# Interface changes in a minibinder against ribosomal protein bS6

The binder covers a β-sheet face of bacterial small ribosomal subunit protein bS6, together with neighbouring loops and part of a helix. This surface has a patch of aliphatic and aromatic side chains bordered by charged ones, many of them lysines and arginines.

Target sequence: MNISEIREAISSQKTNQKRKYEIGFIVEPDETIVPKVVEKVEDIIKEHGGSVISESEMGRRKLAYPIKKNRKKYLEGIYKFVVFEGSHSTVENLDRLVKINDNIIRHVILKVSEQKNKRK

Starting sequence of the 87-residue minibinder: GEVIINFDELSKIQQKLVLILIGQVDSPEGVFYIPVKKLEKDLRILAKKLKKKRIVVRTNMFDDGKEYDVGIKYDEKSDSIKIIIEQ

Predicted complex (target, then binder):
């Protein structure tokens, strides 16, 4: 077994390492579409090697400043959150596909801290 | 000096409020200000609790495979939440 084969195996393993993330996203202020938008976000996660852990919301809220998207100016939005587990590939695809969803005004993905030893 | 608060030390509600603040930012790096007067009540309460404190969080905000450090603090001069995003 040569060093190149070992490095490739290690690199592949790191790329597939699962971590806990949370996506927060702002949906257009139309309560009737929110369940379908959340379902789409969760489907993307599942289709790209992830799994949903929990959902939460902070409701319909004013935006601190207007956000313009698709020639519309939004003053409010509906805040949804999904905690999930996935790989780096899960996050890359989620970010890409959520960006092009016309019903999602803005999103942010956070890496959830893992419990680790104090020392490095 | 400032007291550093890690994101995981926040209550679940405060964590969501922090996510809401970060979501107002539309650029991958820089320094951003959100005036307190533009915030709803619960965010204004959070802002007041940030005097001489800084929340730190590691985020994957952008589709470039990179992680960013986010700092959130209160700026008294401008009466604003100050958000600092750096790689």
């Amino acid at each position: 077994m040569n060093i190149s084969e070992i490095r490739e195996a290690i690199s592949s393993q790191k790329t597939n390492q699962k971590r806990k993330y949370e996506i927060g996203f702002i949906v257009e202020p139309d309560e009737t579409i929110v369940p379908k938008v959340v379902e789409k976000v969760e489907d993307i996660i599942k289709e790209h090697g992830g799994s949903v852990i929990s959902e939460s919301e902070m409701g319909r809220r004013k935006l601190a400043y207007p956000i313009k998207k698709n020639r519309k100016k939004y003053l409010e939005g509906i805040y949804k959150f999904v905690v999930f587990e996935g790989s780096h590939s899960t996050v890359e695809n989620l970010d890409r596909l959520v960006k092009i969803n016309d019903n999602i005004i803005r999103h942010v993905i956070l890496k959830v801290s893992e419990q680790k030893n104090k020392r490095k | 000096g400032e007291v550093i608060i890690n994101f995981d030390e926040l209550s679940k509600i405060q964590q969501k409020l922090v996510l809401i603040l970060i979501g107002q930012v539309d650029s991958p790096e820089g320094v951003f200000y959100i005036p307190v007067k533009k915030l709803e009540k619960d965010l204004r309460i959070l802002a007041k609790k940030l005097k001489k404190k800084r929340i730190v969080v590691r985020t994957n905000m952008f589709d470039d495979g990179k992680e960013y450090d986010v700092g959130i603090k209160y700026d008294e001069k401008s009466d604003s939440i100050k958000i600092i995003i750096e790689q």

All structures and outcomes here come from comparing computed models, and none is measured. Each variant is made from the working design, the best one up to that point, and is compared with it.

## The first helix and the loops beyond it

Variant K16Y is predicted to lower affinity sharply. Lys16, in the binder's first helix, forms a salt bridge with target Glu22 and lies against Met58 and Phe81. With tyrosine, the binder cannot be placed reliably on the target. Lysine probably suits the site because its slender chain crosses hydrophobic residues while delivering a charge to the acid.

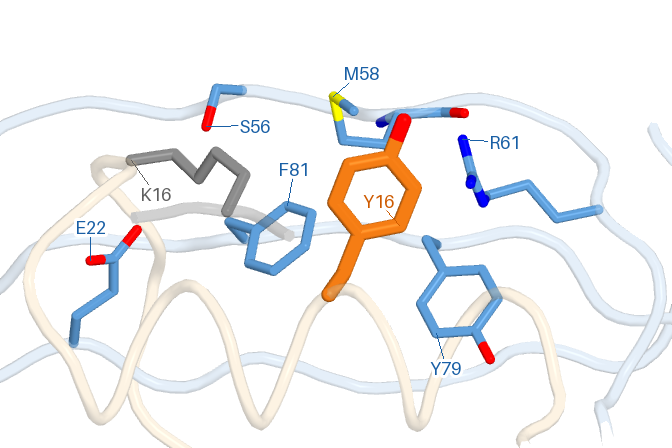
K16Y laid onto the earlier design's pose near target Glu22, Met58 and Phe81, with the old side chain gray, the new one orange and target residues blue. Only one of the repeated predictions is pictured each time, with dashes for its possible hydrogen bonds; only those that persist from model to model count as bonds in the text.

Predicted binding after E40I is far worse than that of the working design. Glu40, in a binder loop, pairs with target Arg61 and hydrogen-bonds to the backbone of Lys62. An isoleucine side chain can do neither, which may explain why the variant has no dependable binding orientation.

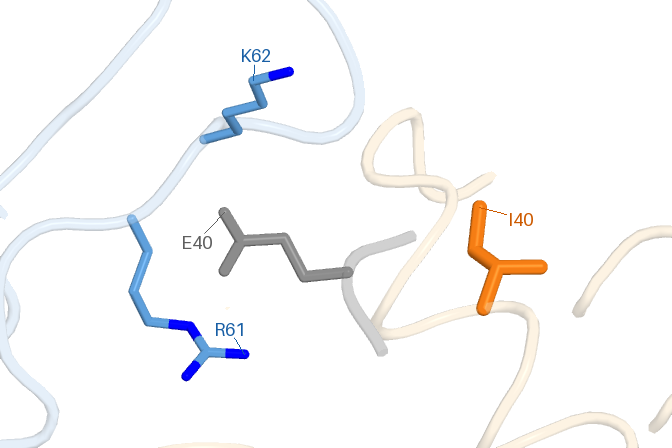
E40I laid onto the earlier design's pose, with target Arg61 and Lys62.

For modelled binding to the target, V25L is very harmful. Binder Val25, just past the first helix, makes a backbone hydrogen bond to target Arg106, whereas Leu25 only grazes that residue. The β-branched valine may hold the loop in a shape that presents its backbone to the target.

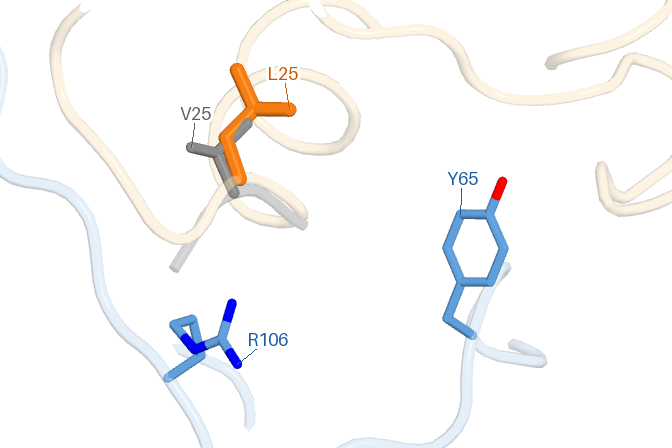
V25L with target Tyr65 and Arg106.

S27K is flagged as a predicted affinity gain. Neither serine nor lysine at this binder loop position keeps a stable contact with the target, so the contacts do not explain the gain. S27K enters the working design.

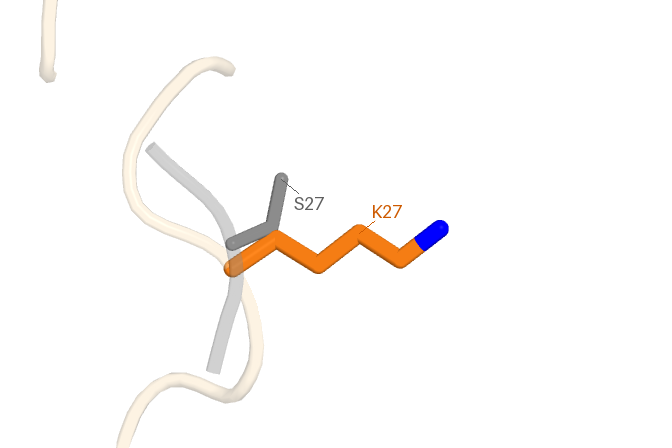
S27K, with no target residue close enough to be drawn.

## The N-terminal loop and the helices

The variant combining D8S and I45K is computed to be strongly affinity-lowering. Binder position 8, in the N-terminal loop, rests against target Ser113 as either aspartate or serine. Position 45, in the second helix, has no lasting target contact before or after. Replacing its hydrophobic side chain with a charged one could disturb the binder's own packing, but this variant does not separate the two changes.

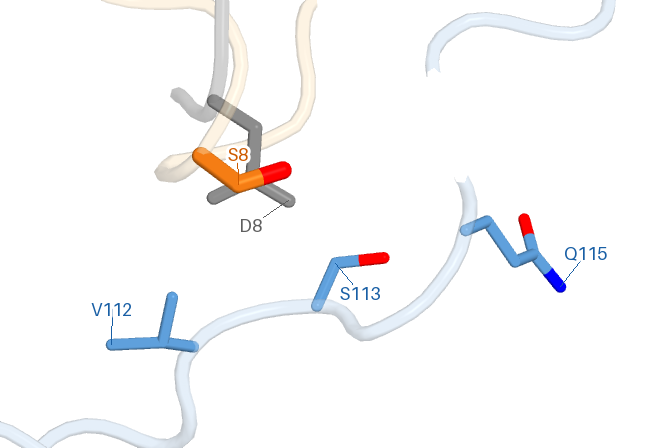
D8S with target Val112, Ser113 and Gln115.

With D8S alone, predicted binding is worse than that of the working design. The loss is smaller than for the pair, suggesting that I45K adds harm of its own. Ser8 still touches target Ser113, and a like-charge approach between binder Asp63 and target Asp95 disappears, as it does in the pair. Neither observation accounts for the decline.

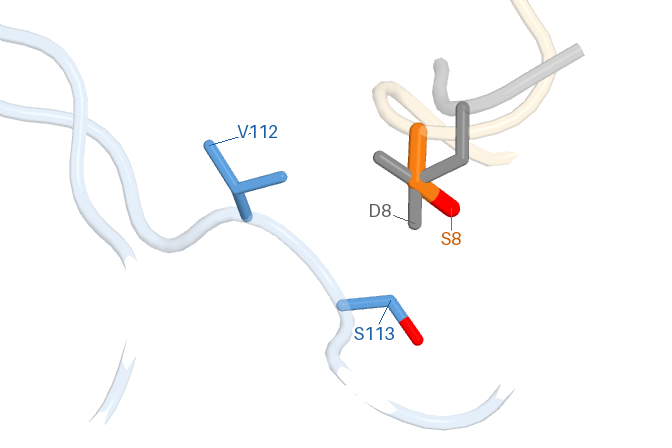
D8S with target Val112 and Ser113.

D42F is expected to do great harm to binding. Asp42, in the binder's second helix, forms a salt bridge with target Arg61. Phe42 instead lies against Met58 and Arg61, and binder Gln24 loses contact with target Leu63. Added nonpolar contact appears to be a poor substitute for a charge partner to this arginine.

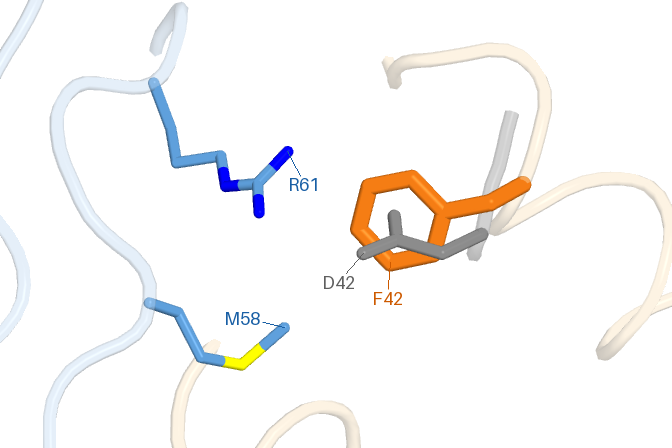
D42F with target Met58 and Arg61.

K16R is flagged for a large predicted loss of affinity. Binder Arg16 keeps the salt bridge to target Glu22 and the contacts with Met58 and Phe81, and adds a hydrogen bond to Ser56. However, it fits less closely against Glu22, and binder Ile22 comes away from target Leu110. Taken with K16Y, this suggests that the site depends on lysine's shape as well as its charge.

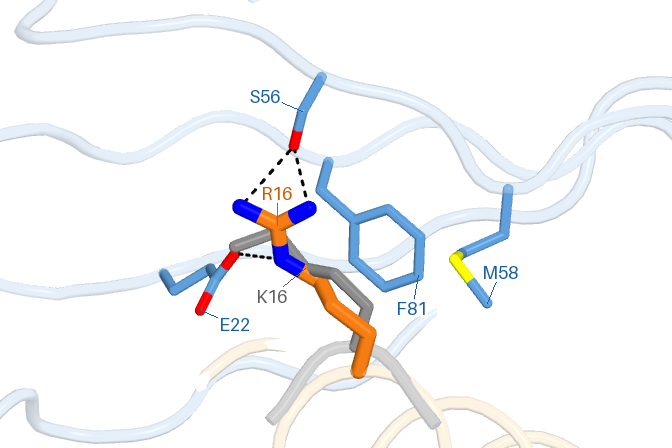
K16R with target Glu22, Ser56, Met58 and Phe81.

Variant G23Y is modelled as strongly affinity-lowering. Gly23, near the end of the binder's first helix, contributes a backbone hydrogen bond to target Arg106. Tyr23 retains it, reaches target Gly24, Ile26, Tyr79 and Val108, and hydrogen-bonds to the Gly24 backbone. Meanwhile, binder Leu19 loses target Glu22 and Val108, and binder Ile20 loses Phe81. The long, rigid side chain may fit only by levering the helix away from the sheet.

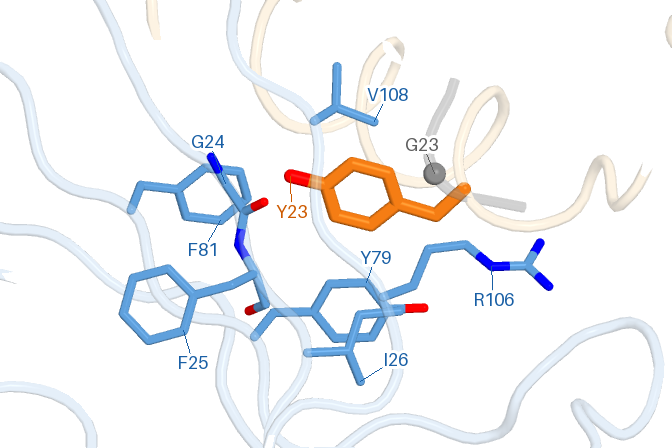
G23Y with target Gly24, Ile26, Tyr79, Arg106 and Val108.

## The binder's strands

Computed binding after L43A with E67Y is far worse than that of the working design. Leu43, in the binder's second helix, only brushes target Arg61, and alanine makes no consistent contact. Glu67, in the fourth strand, has a salt bridge to target Lys111, which tyrosine gives up without finding another partner. Binder Ile22 also loses target Leu110. Either change, or both, could be responsible.

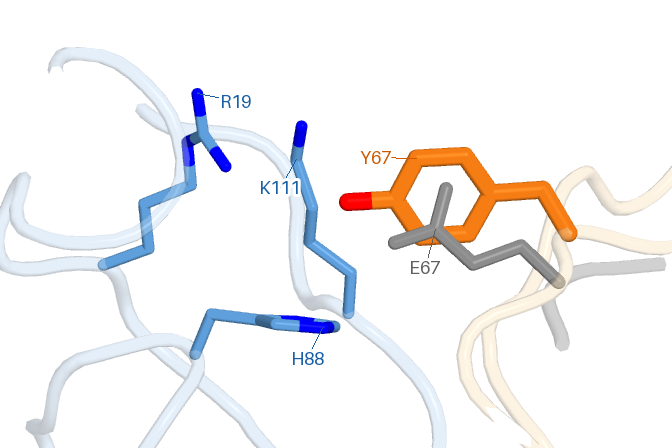
E67Y with target Arg19, His88 and Lys111.

For predicted binding, E67K on its own is very harmful. The salt bridge gives way to a positive charge close to target Lys111. The binder shifts, separating its Ile22 from target Leu110 and its Lys38 from target Tyr65. Repulsion between the closely placed lysines is a plausible cause.

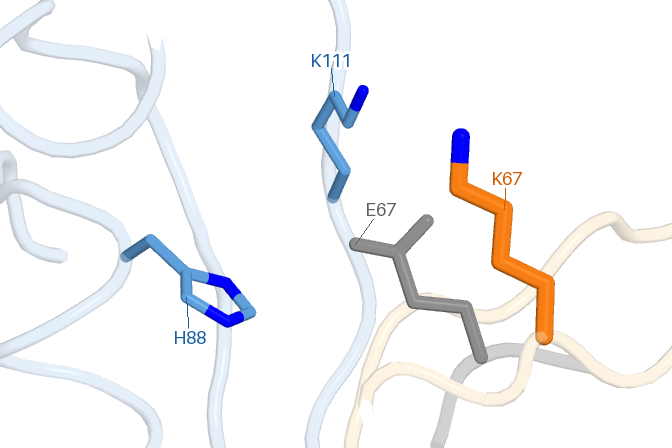
E67K with target His88 and Lys111.

Y33F is flagged for a large predicted gain in affinity. Tyr33, in the binder's second strand, makes a backbone hydrogen bond to target Tyr65, while Phe33 touches that residue only lightly. Binder Gln24 also loses target Leu63. These contacts do not explain the gain, and removing the hydroxyl may instead act through the binder's own structure. Y33F joins S27K in the working design.

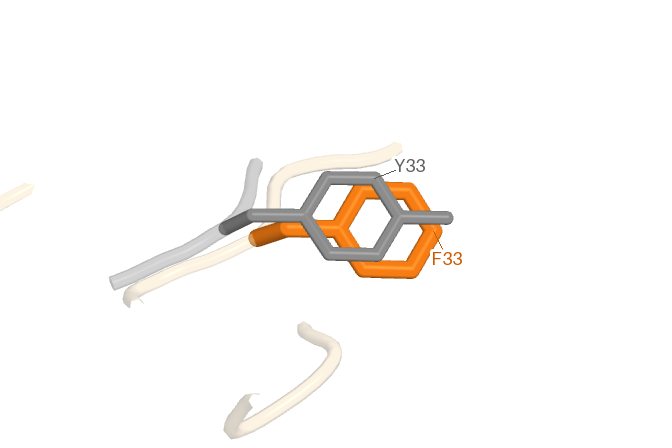
Y33F, with no target residue close enough to be drawn.

The variant carrying D8S and N60I is predicted to be affinity-lowering. Asn60, in the binder's third strand, shares a backbone-to-backbone hydrogen bond with target Lys111. Ile60 instead lies against Val108 and Leu110, and binder position 8 moves from target Ser113 to Gln115. The whole binder shifts, gaining further contacts with Gln115 but giving up packing against Glu22, Val108 and Val112. The lost strand pairing may matter, although D8S is already unfavorable alone, so the effect of N60I is unresolved.

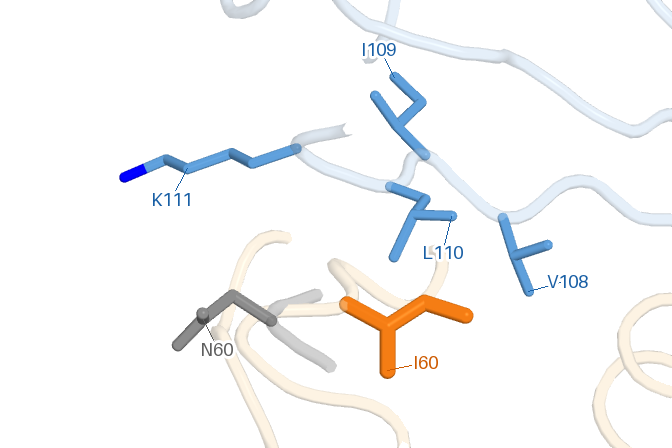
N60I with target Val108, Ile109, Leu110 and Lys111.

## The target's sheet and its margins

Predicted binding after G23L with F62I is better than that of the working design. Binder Leu23 keeps the backbone hydrogen bond to target Arg106 and settles against Gly24, Ile26, Tyr79, Arg106, His107 and Val108. In the third strand, Ile62 retains Phe62's backbone pairing with target Ile109 and its contact with Val91, while trading His88, Glu92 and Asp95 for Lys111. Elsewhere, hydrogen bonds form from binder Asp8 to target Ser113 and from binder Gln24 to Arg106, although some packing is lost, including that of binder Leu19 against Val108.

Leucine, smaller and more flexible than tyrosine, may fill the space beside position 23 with less strain, but neither change is tested alone. Both are carried forward.

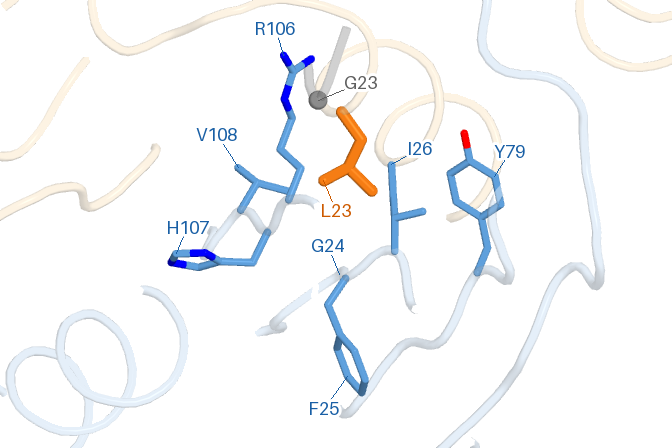
G23L with target Gly24, Ile26, Tyr79, Arg106, His107 and Val108.

For modelled binding, F33E with E67R makes little difference. Binder position 33, which again has a backbone hydrogen bond to target Tyr65 in the working design, keeps that bond as glutamate. Arg67 loses the salt bridge to target Lys111, and binder Ile62 also parts from that lysine. Unlike Lys67 earlier, Arg67 does not stay close to Lys111 and may thereby escape repulsion, though the two changes could also offset each other. The pair is not retained.

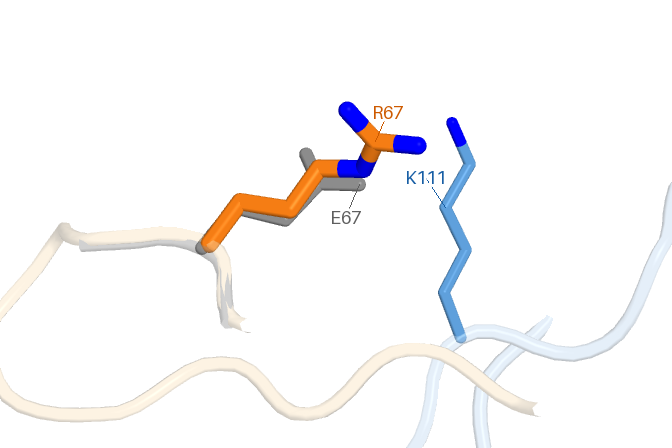
E67R with target Lys111.

D8Y is flagged as roughly neutral for predicted affinity. Binder Asp8 touches target Val112 and Ser113 and hydrogen-bonds to the Ser113 backbone. Tyr8 stays against Val112 and makes a hydrogen bond to Glu22 and a backbone hydrogen bond to Gln115, while binder Ile20 loses target Phe81. Gains and losses appear to cancel, and the working design keeps Asp8.

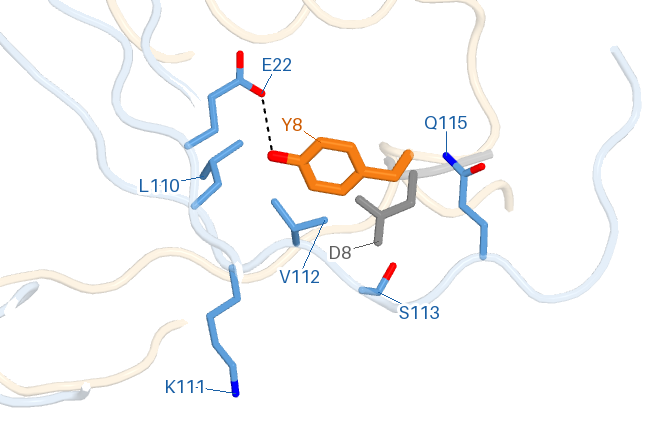
D8Y with target Glu22, Val112, Ser113 and Gln115.

## The whole interface

The best design overall carries G23L, S27K, Y33F and F62I. It is predicted to bind far better than the starting design, and its interface is modelled with confidence.

Final sequence: GEVIINFDELSKIQQKLVLILILQVDKPEGVFFIPVKKLEKDLRILAKKLKKKRIVVRTNMIDDGKEYDVGIKYDEKSDSIKIIIEQ

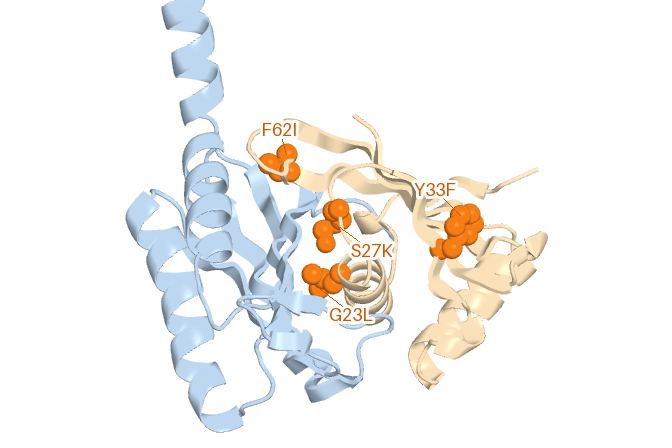
The whole final complex, with the target pale blue, the binder pale orange and the side chains that differ from the start as orange spheres.

The predictions favor a helix that lays aliphatic side chains across the target's sheet. Binder Leu17, Leu19, Ile20, Ile22 and Leu23 together cover target Ile26, Met58, Tyr79, Phe81, Val108 and Leu110. Leucine at position 23 is favored in combination with Ile62, whereas tyrosine there is strongly disfavored. Alongside the helix, binder Asn60 and Ile62 pair through their backbones with target Lys111 and Ile109, and binder Met61 adds hydrophobic cover.

Around this patch, the models prefer specific charge partners: lysine at binder position 16 for target Glu22, and acids at positions 40 and 42 for target Arg61. Binder Glu67 suits target Lys111, although that bridge can be lost without evident cost when E67R accompanies F33E. The models also prefer the binder's Val25, Lys27 and Phe33, the last two for reasons the contacts do not reveal, and accept aspartate or tyrosine at position 8 more readily than serine.

The predictions argue against hydrophobic replacements for the acids facing target Arg61, bulkier side chains at binder position 16, and a positive charge held close to target Lys111. They also caution against changes that gain local contacts at the expense of the helix's overall fit on the sheet.